Designing a minibinder against a Nonlabens DUF306 domain-containing protein

The chemical problem at this site is how to grip a surface that water already solvates well. The target, a DUF306 domain-containing protein from Nonlabens, presents strands rich in threonine and asparagine, bordered by loops with a few charges and by a more hydrophobic helical stretch. All structures and outcomes here are computed predictions, with no binding measurements behind them.

Target sequence: MKNLLSISLIALLTFSLTSCDETRQVLNTGSRVELNGTYNVEVLNGAKVNNGATIIFNGLGKTVSGNAGCNTYNATFTVENFQLNIGDVALTRKSCADMSKENEFIAALDKVNSYQKNGSTLTLLAANGATLISAKAAN

Starting binder, the first running best: MIEEFLELLKEGPGEKEFVEKKEMKSYFAEIYKGKELVEIMVLEIEVDGEKLYEVLVWFYKDPNKPADLTFSEIVKDEEELKELLEKIRKALQ

Backbone model:
Amino acid sequence: MKNLLSISLIALLTFSLTSCDETRQVLNTGSRVELNGTYNVEVLNGAKVNNGATIIFNGLGKTVSGNAGCNTYNATFTVENFQLNIGDVALTRKSCADMSKENEFIAALDKVNSYQKNGSTLTLLAANGATLISAKAAN
Amino acid sequence: MIEEFLELLKEGPGEKEFVEKKEMKSYFAEIYKGKELVEIMVLEIEVDGEKLYEVLVWFYKDPNKPADLTFSEIVKDEEELKELLEKIRKALQ
Repeated sequence: MKNLLSISLIALLTFSLTSCDETRQVLNTGSRVELNGTYNVEVLNGAKVNNGATIIFNGLGKTVSGNAGCNTYNATFTVENFQLNIGDVALTRKSCADMSKENEFIAALDKVNSYQKNGSTLTLLAANGATLISAKAAN
Repeated sequence: MIEEFLELLKEGPGEKEFVEKKEMKSYFAEIYKGKELVEIMVLEIEVDGEKLYEVLVWFYKDPNKPADLTFSEIVKDEEELKELLEKIRKALQ
């Protein structure tokens, strides 16, 4: 009846706010980094999606993480001369009813070769210039 | 040491996974609380020859749907990491 996990999340959020201030300060100071922030995936391989996939770049640590639809994932990334490479993806191994969009998303990450930013929209491109992923900055 | 600490966080049936890449090790611990799931993700990363730790906490109201990120922090060494993980452990109890 009572949502005990929600109570724990409220306590964790209070803890996170203190820690997030330190993390937020580092990320803001890292405005000298090329990719940073949270993006909500809206387009995958030319089709609109609403599967909850996210891409979180940590420009200081050069890590990318997020939710791929069912599982969470992480990888390293490198940016050099406007080219973007995402390293081998580590995923959790939960099973969901429909894994097809997650598999497609992870395959798209493997093909990423470059990126473009236009306002709050981040576009990840394959080597041939095809759009793999279009995502919107969170907030 | 991260592996041992994450084992202490486990209550009930949970999965863990340890993945090592050339420049990053990643660790996952899953903690089921009824129908809800909390996941702790730890990324051991190297920046300019120095080891750092990125800690993320994910919440699943329904494990069959995408998680929300509820917490994220980078800490500079194992001492700060242990302190942070202990705070998370206590918050989850």

1. The first mutant combines E54->M and F71->L. Binder E54, on strand 4, hydrogen-bonds to target N58 and T63, while F71, on strand 5, rests against target F15 and S16. Predicted binding deteriorates sharply. No reliable pose emerges, and either the lost hydrogen-bonding group or the lost ring could be responsible.

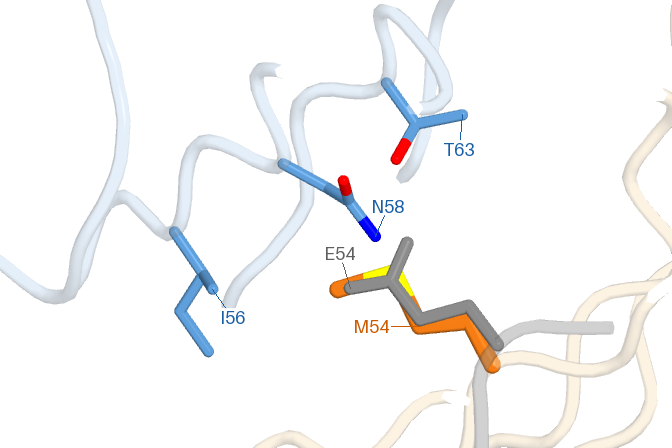
E54->M beside target I56, N58 and T63, with the old side chain gray, the new one orange and target residues blue. Each close-up shows one of several predicted models, with close polar atoms joined by dashes; the description keeps to bonds found in a majority of the models.

2. T70->F replaces a strand 5 threonine that grazes target L12. Under this mutation, modelled binding is far worse. The ring reaches target I56, but the binder loses packing against target D88, A90 and R93, suggesting that the bulk is accommodated at a cost elsewhere.

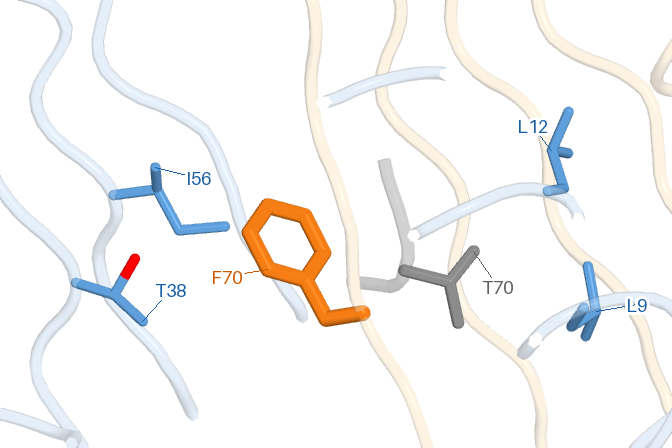
T70->F with target L9, L12, T38 and I56.

3. E54->K reverses the charge facing target N58 and T63, and A67->G trims a loop residue lying lightly against target N67 and T72. The pair is predicted to be strongly affinity-reducing. The binder cannot be placed with confidence. Both mutants lacking E54 behave this way, which hints that its carboxylate matters, though neither isolates it.

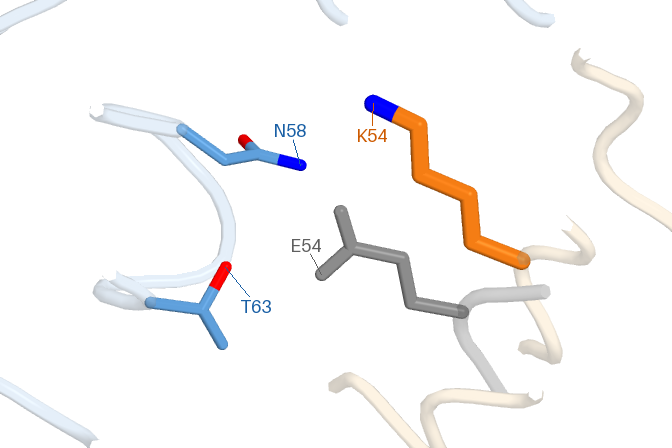
E54->K with target N58 and T63.

4. K21->R changes a strand 1 lysine lying against target D88, and E30->D shortens a strand 2 residue that brushes target T92 and K94. The mutant is expected to be better able to bind, and becomes the running best. R21 hydrogen-bonds to the backbones of target N74 and D88 and to the N74 side chain, while D30 makes no lasting contact. The multiple donors of the guanidinium are a plausible explanation, but the two mutations are not separated.

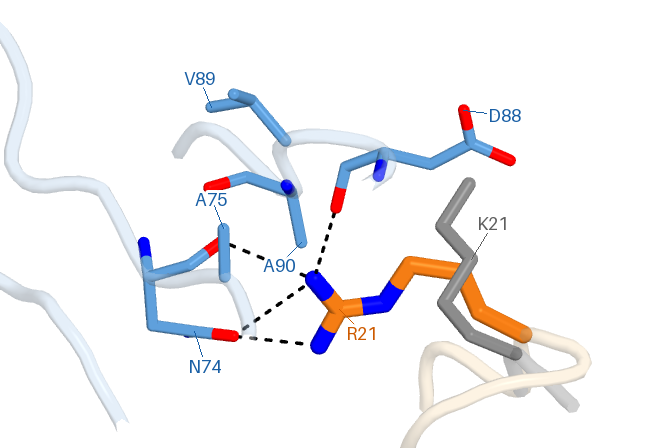
K21->R with target N74, D88 and A90.

5. E17->Y removes a strand 1 salt bridge to target R93, and S72->Q lengthens a strand 5 residue with no regular target partner. With both applied, predicted binding goes down. Y17 packs against target T92 and R93 and bonds to the R93 backbone, while Q72 skims target I56 and N58. The binder moves and E39 loses its hydrogen bond to target T72, which may outweigh the gains.

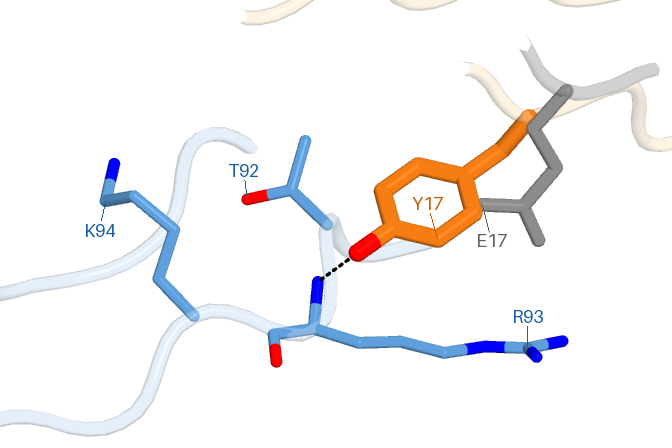
E17->Y with target T92, R93 and K94.

6. E17->Y now comes alone, again giving up the salt bridge to target R93. Computed binding remains comparable, and the running best is unchanged. The tyrosine lies against that arginine and hydrogen-bonds to its backbone, apparently an even trade. This points to S72->Q as the liability in mutant 5.

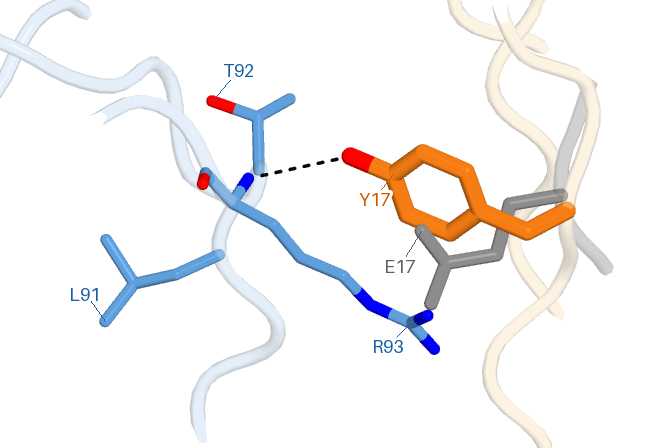
E17->Y with target L91, T92 and R93.

7. E17->Y, at the salt bridge to target R93, is paired with L56->Q, at a strand 4 leucine just touching target S65. Under these mutations, predicted binding is worse. Y17 engages target T92 and R93, and Q56 gains a hydrogen bond to target S65. Since Y17 alone is neutral, the glutamine is the likely cause, its bond perhaps failing to repay the desolvation of an amide.

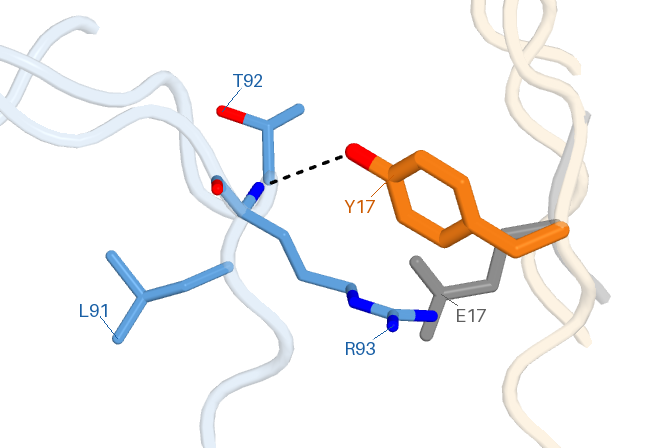
E17->Y in mutant 7, with target L91, T92 and R93.

8. S72->Q by itself replaces the serine that has no persistent target contact. The model makes this a strongly affinity-reducing change. Q72 only grazes target I56 and N58, yet the pose changes and binder R21 loses its bonds to the backbones of target N74 and D88. The longer side chain seems to disturb the seating of the sheet.

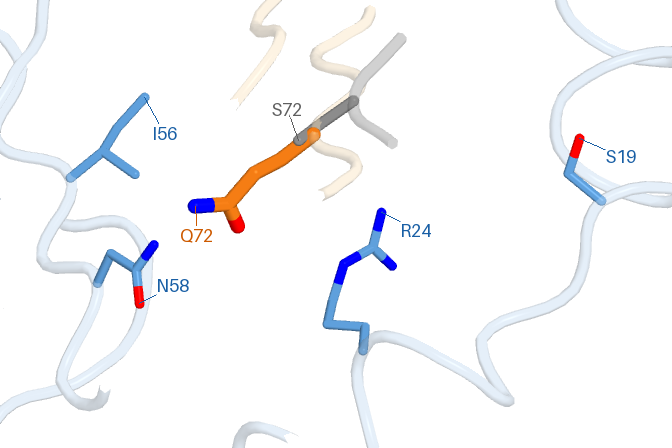
S72->Q with target S19, R24, I56 and N58.

9. E17->Y again replaces the partner of target R93, this time with I45->Y, at a strand 3 isoleucine resting on target G61. The binder is predicted to be better able to bind, and both mutations enter the running best. Y45 hydrogen-bonds to target N58 and covers G61 and T63, while Y17 engages target T92 and R93. Given mutant 6, the gain probably depends on Y45, whose ring can lie over glycine while its hydroxyl finds a polar partner.

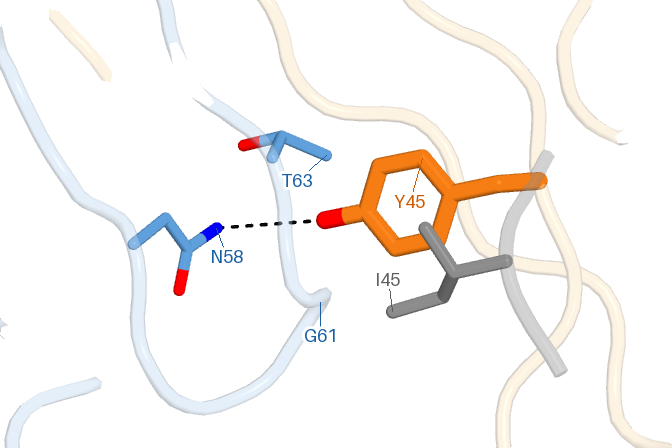
I45->Y with target N58, G61 and T63.

10. L8->I alters a helix 1 residue that makes no sustained contact with the target. If it is applied, expected binding stays flat, and it is not kept. I8 is likewise outside the interface, so a conservative swap presumably matters little.

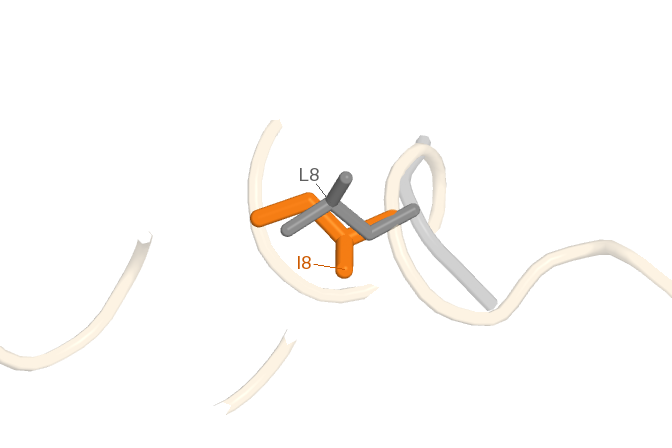
L8->I, with the old binder laid onto the new pose and no target residue near enough to draw.

11. F18->P changes a strand 1 residue without a target partner, and P63->Y changes a loop residue whose backbone bonds to target K94. Modelled binding deteriorates. Y63 keeps that bond, but nearby binder P66 and A67 lose contacts with target G69 and N67. Proline may distort the strand, or its removal may loosen the loop.

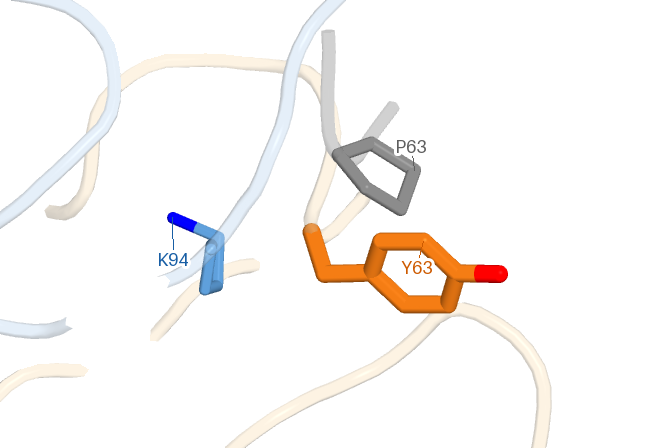
P63->Y with target K94.

12. F28->I replaces a strand 2 ring lying across target A90 and T92. Under this mutation, predicted binding is better, and I28 joins the running best. It retains only the packing against target T92, so the contacts do not explain the gain. A smaller, beta-branched residue may simply suit this strand.

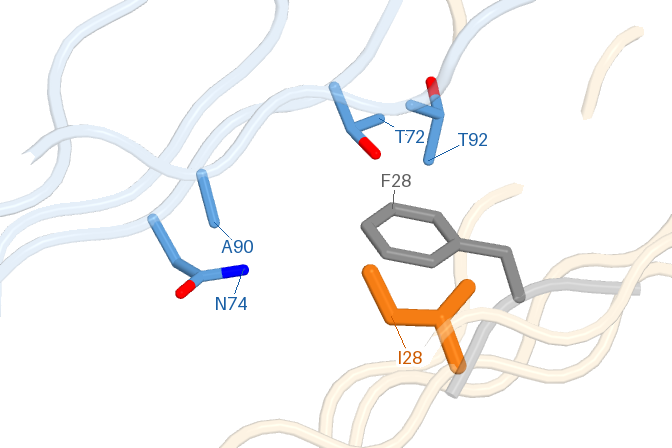
F28->I with target T72, N74, A90 and T92.

13. E23->L and N64->L change two loop residues, the first glancing off target T76 and the second off target S95 and C96. Together they are computed to reduce affinity greatly. There is no trustworthy pose to interpret, though leucine may be poorly suited to loops that probably face water.

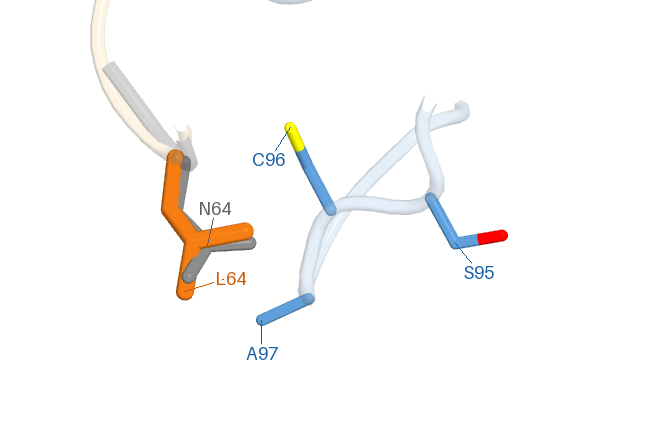
N64->L with target S95, C96 and A97.

14. R21->K removes the guanidinium bonded to target N74 and D88, and M24->I replaces a strand 2 methionine spanning target T63, N74, A75 and T76. The mutant is expected to be less able to bind. K21 packs against target D88 and A90 without those hydrogen bonds, I24 reaches only target T76, and the binder shifts. Either loss could contribute.

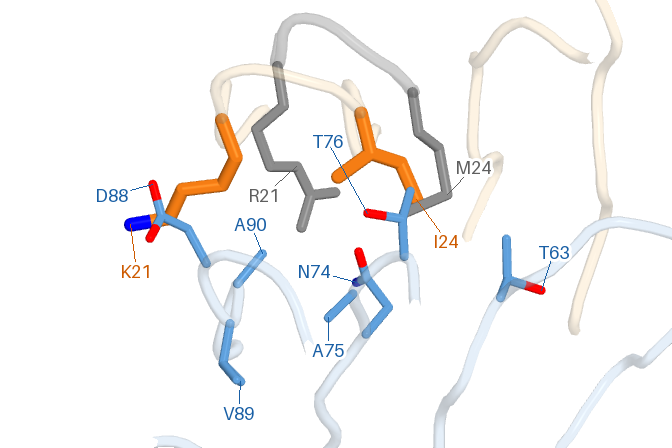
R21->K and M24->I with target T63, N74, T76, D88 and A90.

15. M41->E puts a charge on strand 3, where methionine lightly contacts target S65, T72, Y73 and N74. With it in place, predicted binding goes down steeply. E41 hydrogen-bonds to target T72, but the pose moves and binder M24 and L43 come off target T63. Partly burying a carboxylate probably costs more than the bond returns.

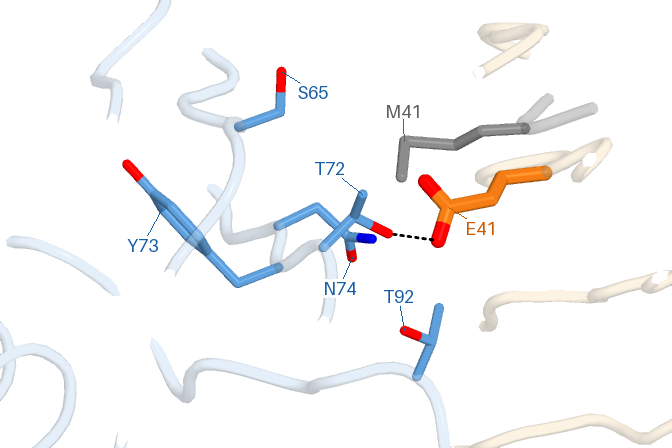
M41->E with target S65, T72, Y73 and N74.

16. E23->M changes the loop residue grazing target T76, and E36->T shortens a strand 3 residue that leans on target L5. Computed binding deteriorates. M23 still only skims target T76, T36 has no stable partner, and the binder repositions. The lost contact with the target helix may contribute, although neither mutation is isolated.

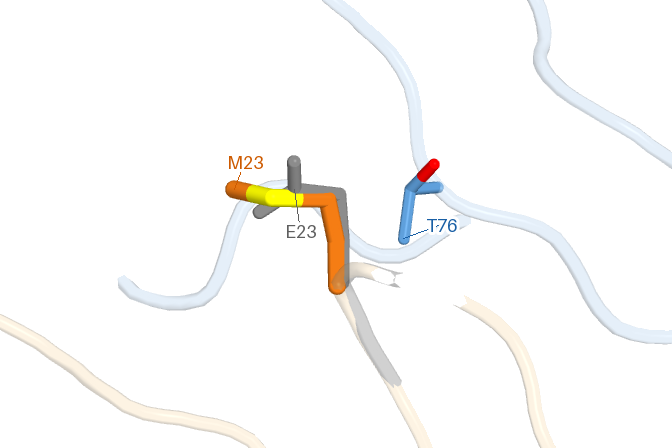
E23->M with target T76.

17. R21->V removes the hydrogen-bond donors facing target N74 and D88, and A67->P alters the loop residue brushing target N67 and T72. This is predicted to be a strongly affinity-reducing pair. V21 sits against target D88 and A90, and P67 against target N67. Nonpolar contact probably cannot replace the arginine's bonds, though proline may also strain the loop.

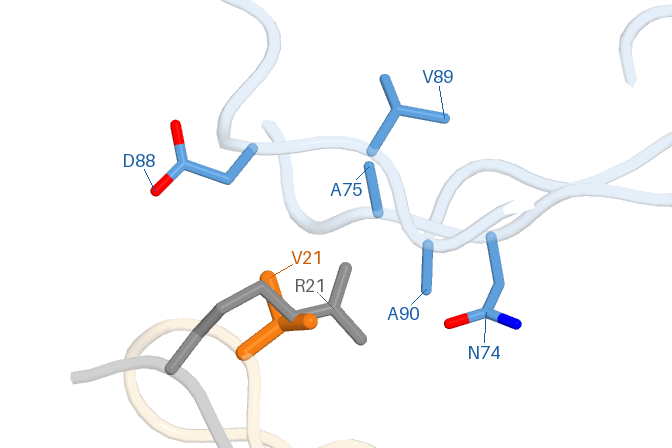
R21->V with target N74, D88 and A90.

18. R21->Q replaces the same arginine at target N74 and D88, while L92->K changes a helix 2 residue off the interface. The binder is modelled as less able to bind. Q21 keeps only the bond to the target D88 backbone, K92 finds no partner, and the pose shifts. The amide seems an incomplete substitute, although K92 could also affect the fold.

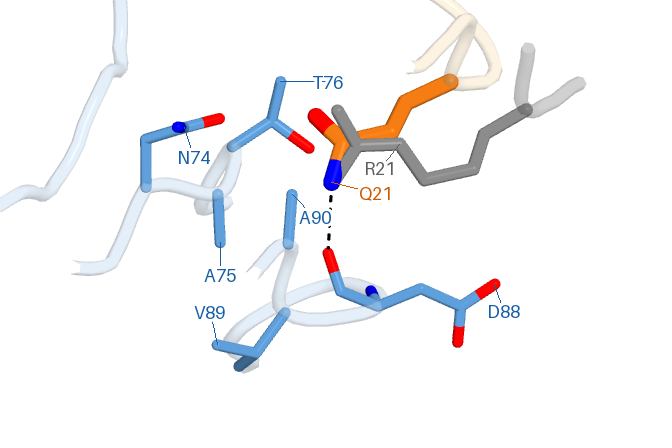
R21->Q with target N74, T76, D88 and A90.

19. Y45->W replaces the tyrosine that bonds to target N58 and covers G61 and T63, and K65->E reverses a loop charge just touching target G69. If both are applied, expected binding falls sharply. W45 keeps the packing but bonds to the target G61 backbone instead, E65 remains peripheral, and the binder moves. The larger ring may fit poorly, but the charge reversal cannot be excluded.

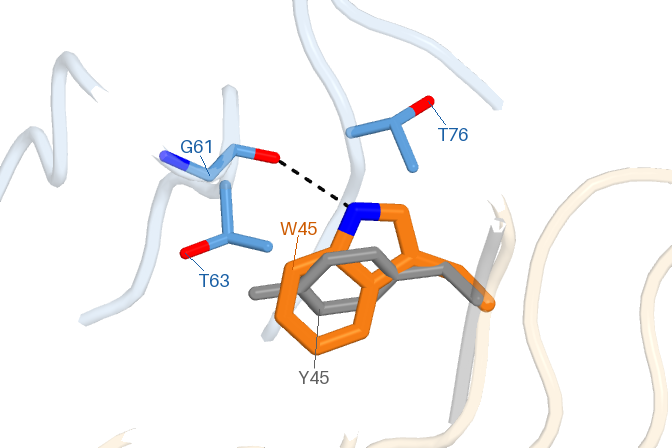
Y45->W with target G61, T63 and T76, the old binder laid onto the new pose.

The best design overall is mutant 12, which carries E17->Y, K21->R, F28->I, E30->D and I45->Y. It is predicted to bind far better than the start, with a confidently modelled interface.

Final sequence: MIEEFLELLKEGPGEKYFVERKEMKSYIADIYKGKELVEIMVLEYEVDGEKLYEVLVWFYKDPNKPADLTFSEIVKDEEELKELLEKIRKALQ

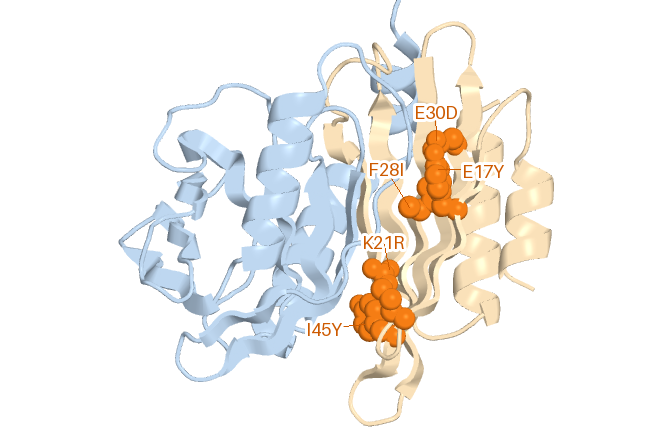
The final complex, with the target pale blue, the binder pale orange and side chains that differ from the start as orange spheres.

The predictions favor a binder sheet that combines well-placed hydrogen bonds with close packing. They favor arginine at binder position 21, bridging target N74 and D88, and tyrosine at 45 with glutamate at 54, meeting target N58 and T63. Every mutant replacing one of these three loses predicted affinity, although each carries a second mutation. Isoleucine is preferred to phenylalanine at 28, while position 17 accepts glutamate or tyrosine against target R93. Binder M24, L43 and W58 supply packing across the target's strands, and in the final model binder D30 and E39 pair with target K94.

The predictions argue against glutamate at binder position 41 and glutamine at 56, where nonpolar side chains do better despite the hydrogen bonds on offer. They also favor keeping 70 and 72 small. On this polar surface, a new contact appears worthwhile only when it leaves the binder seated and its main hydrogen bonds intact.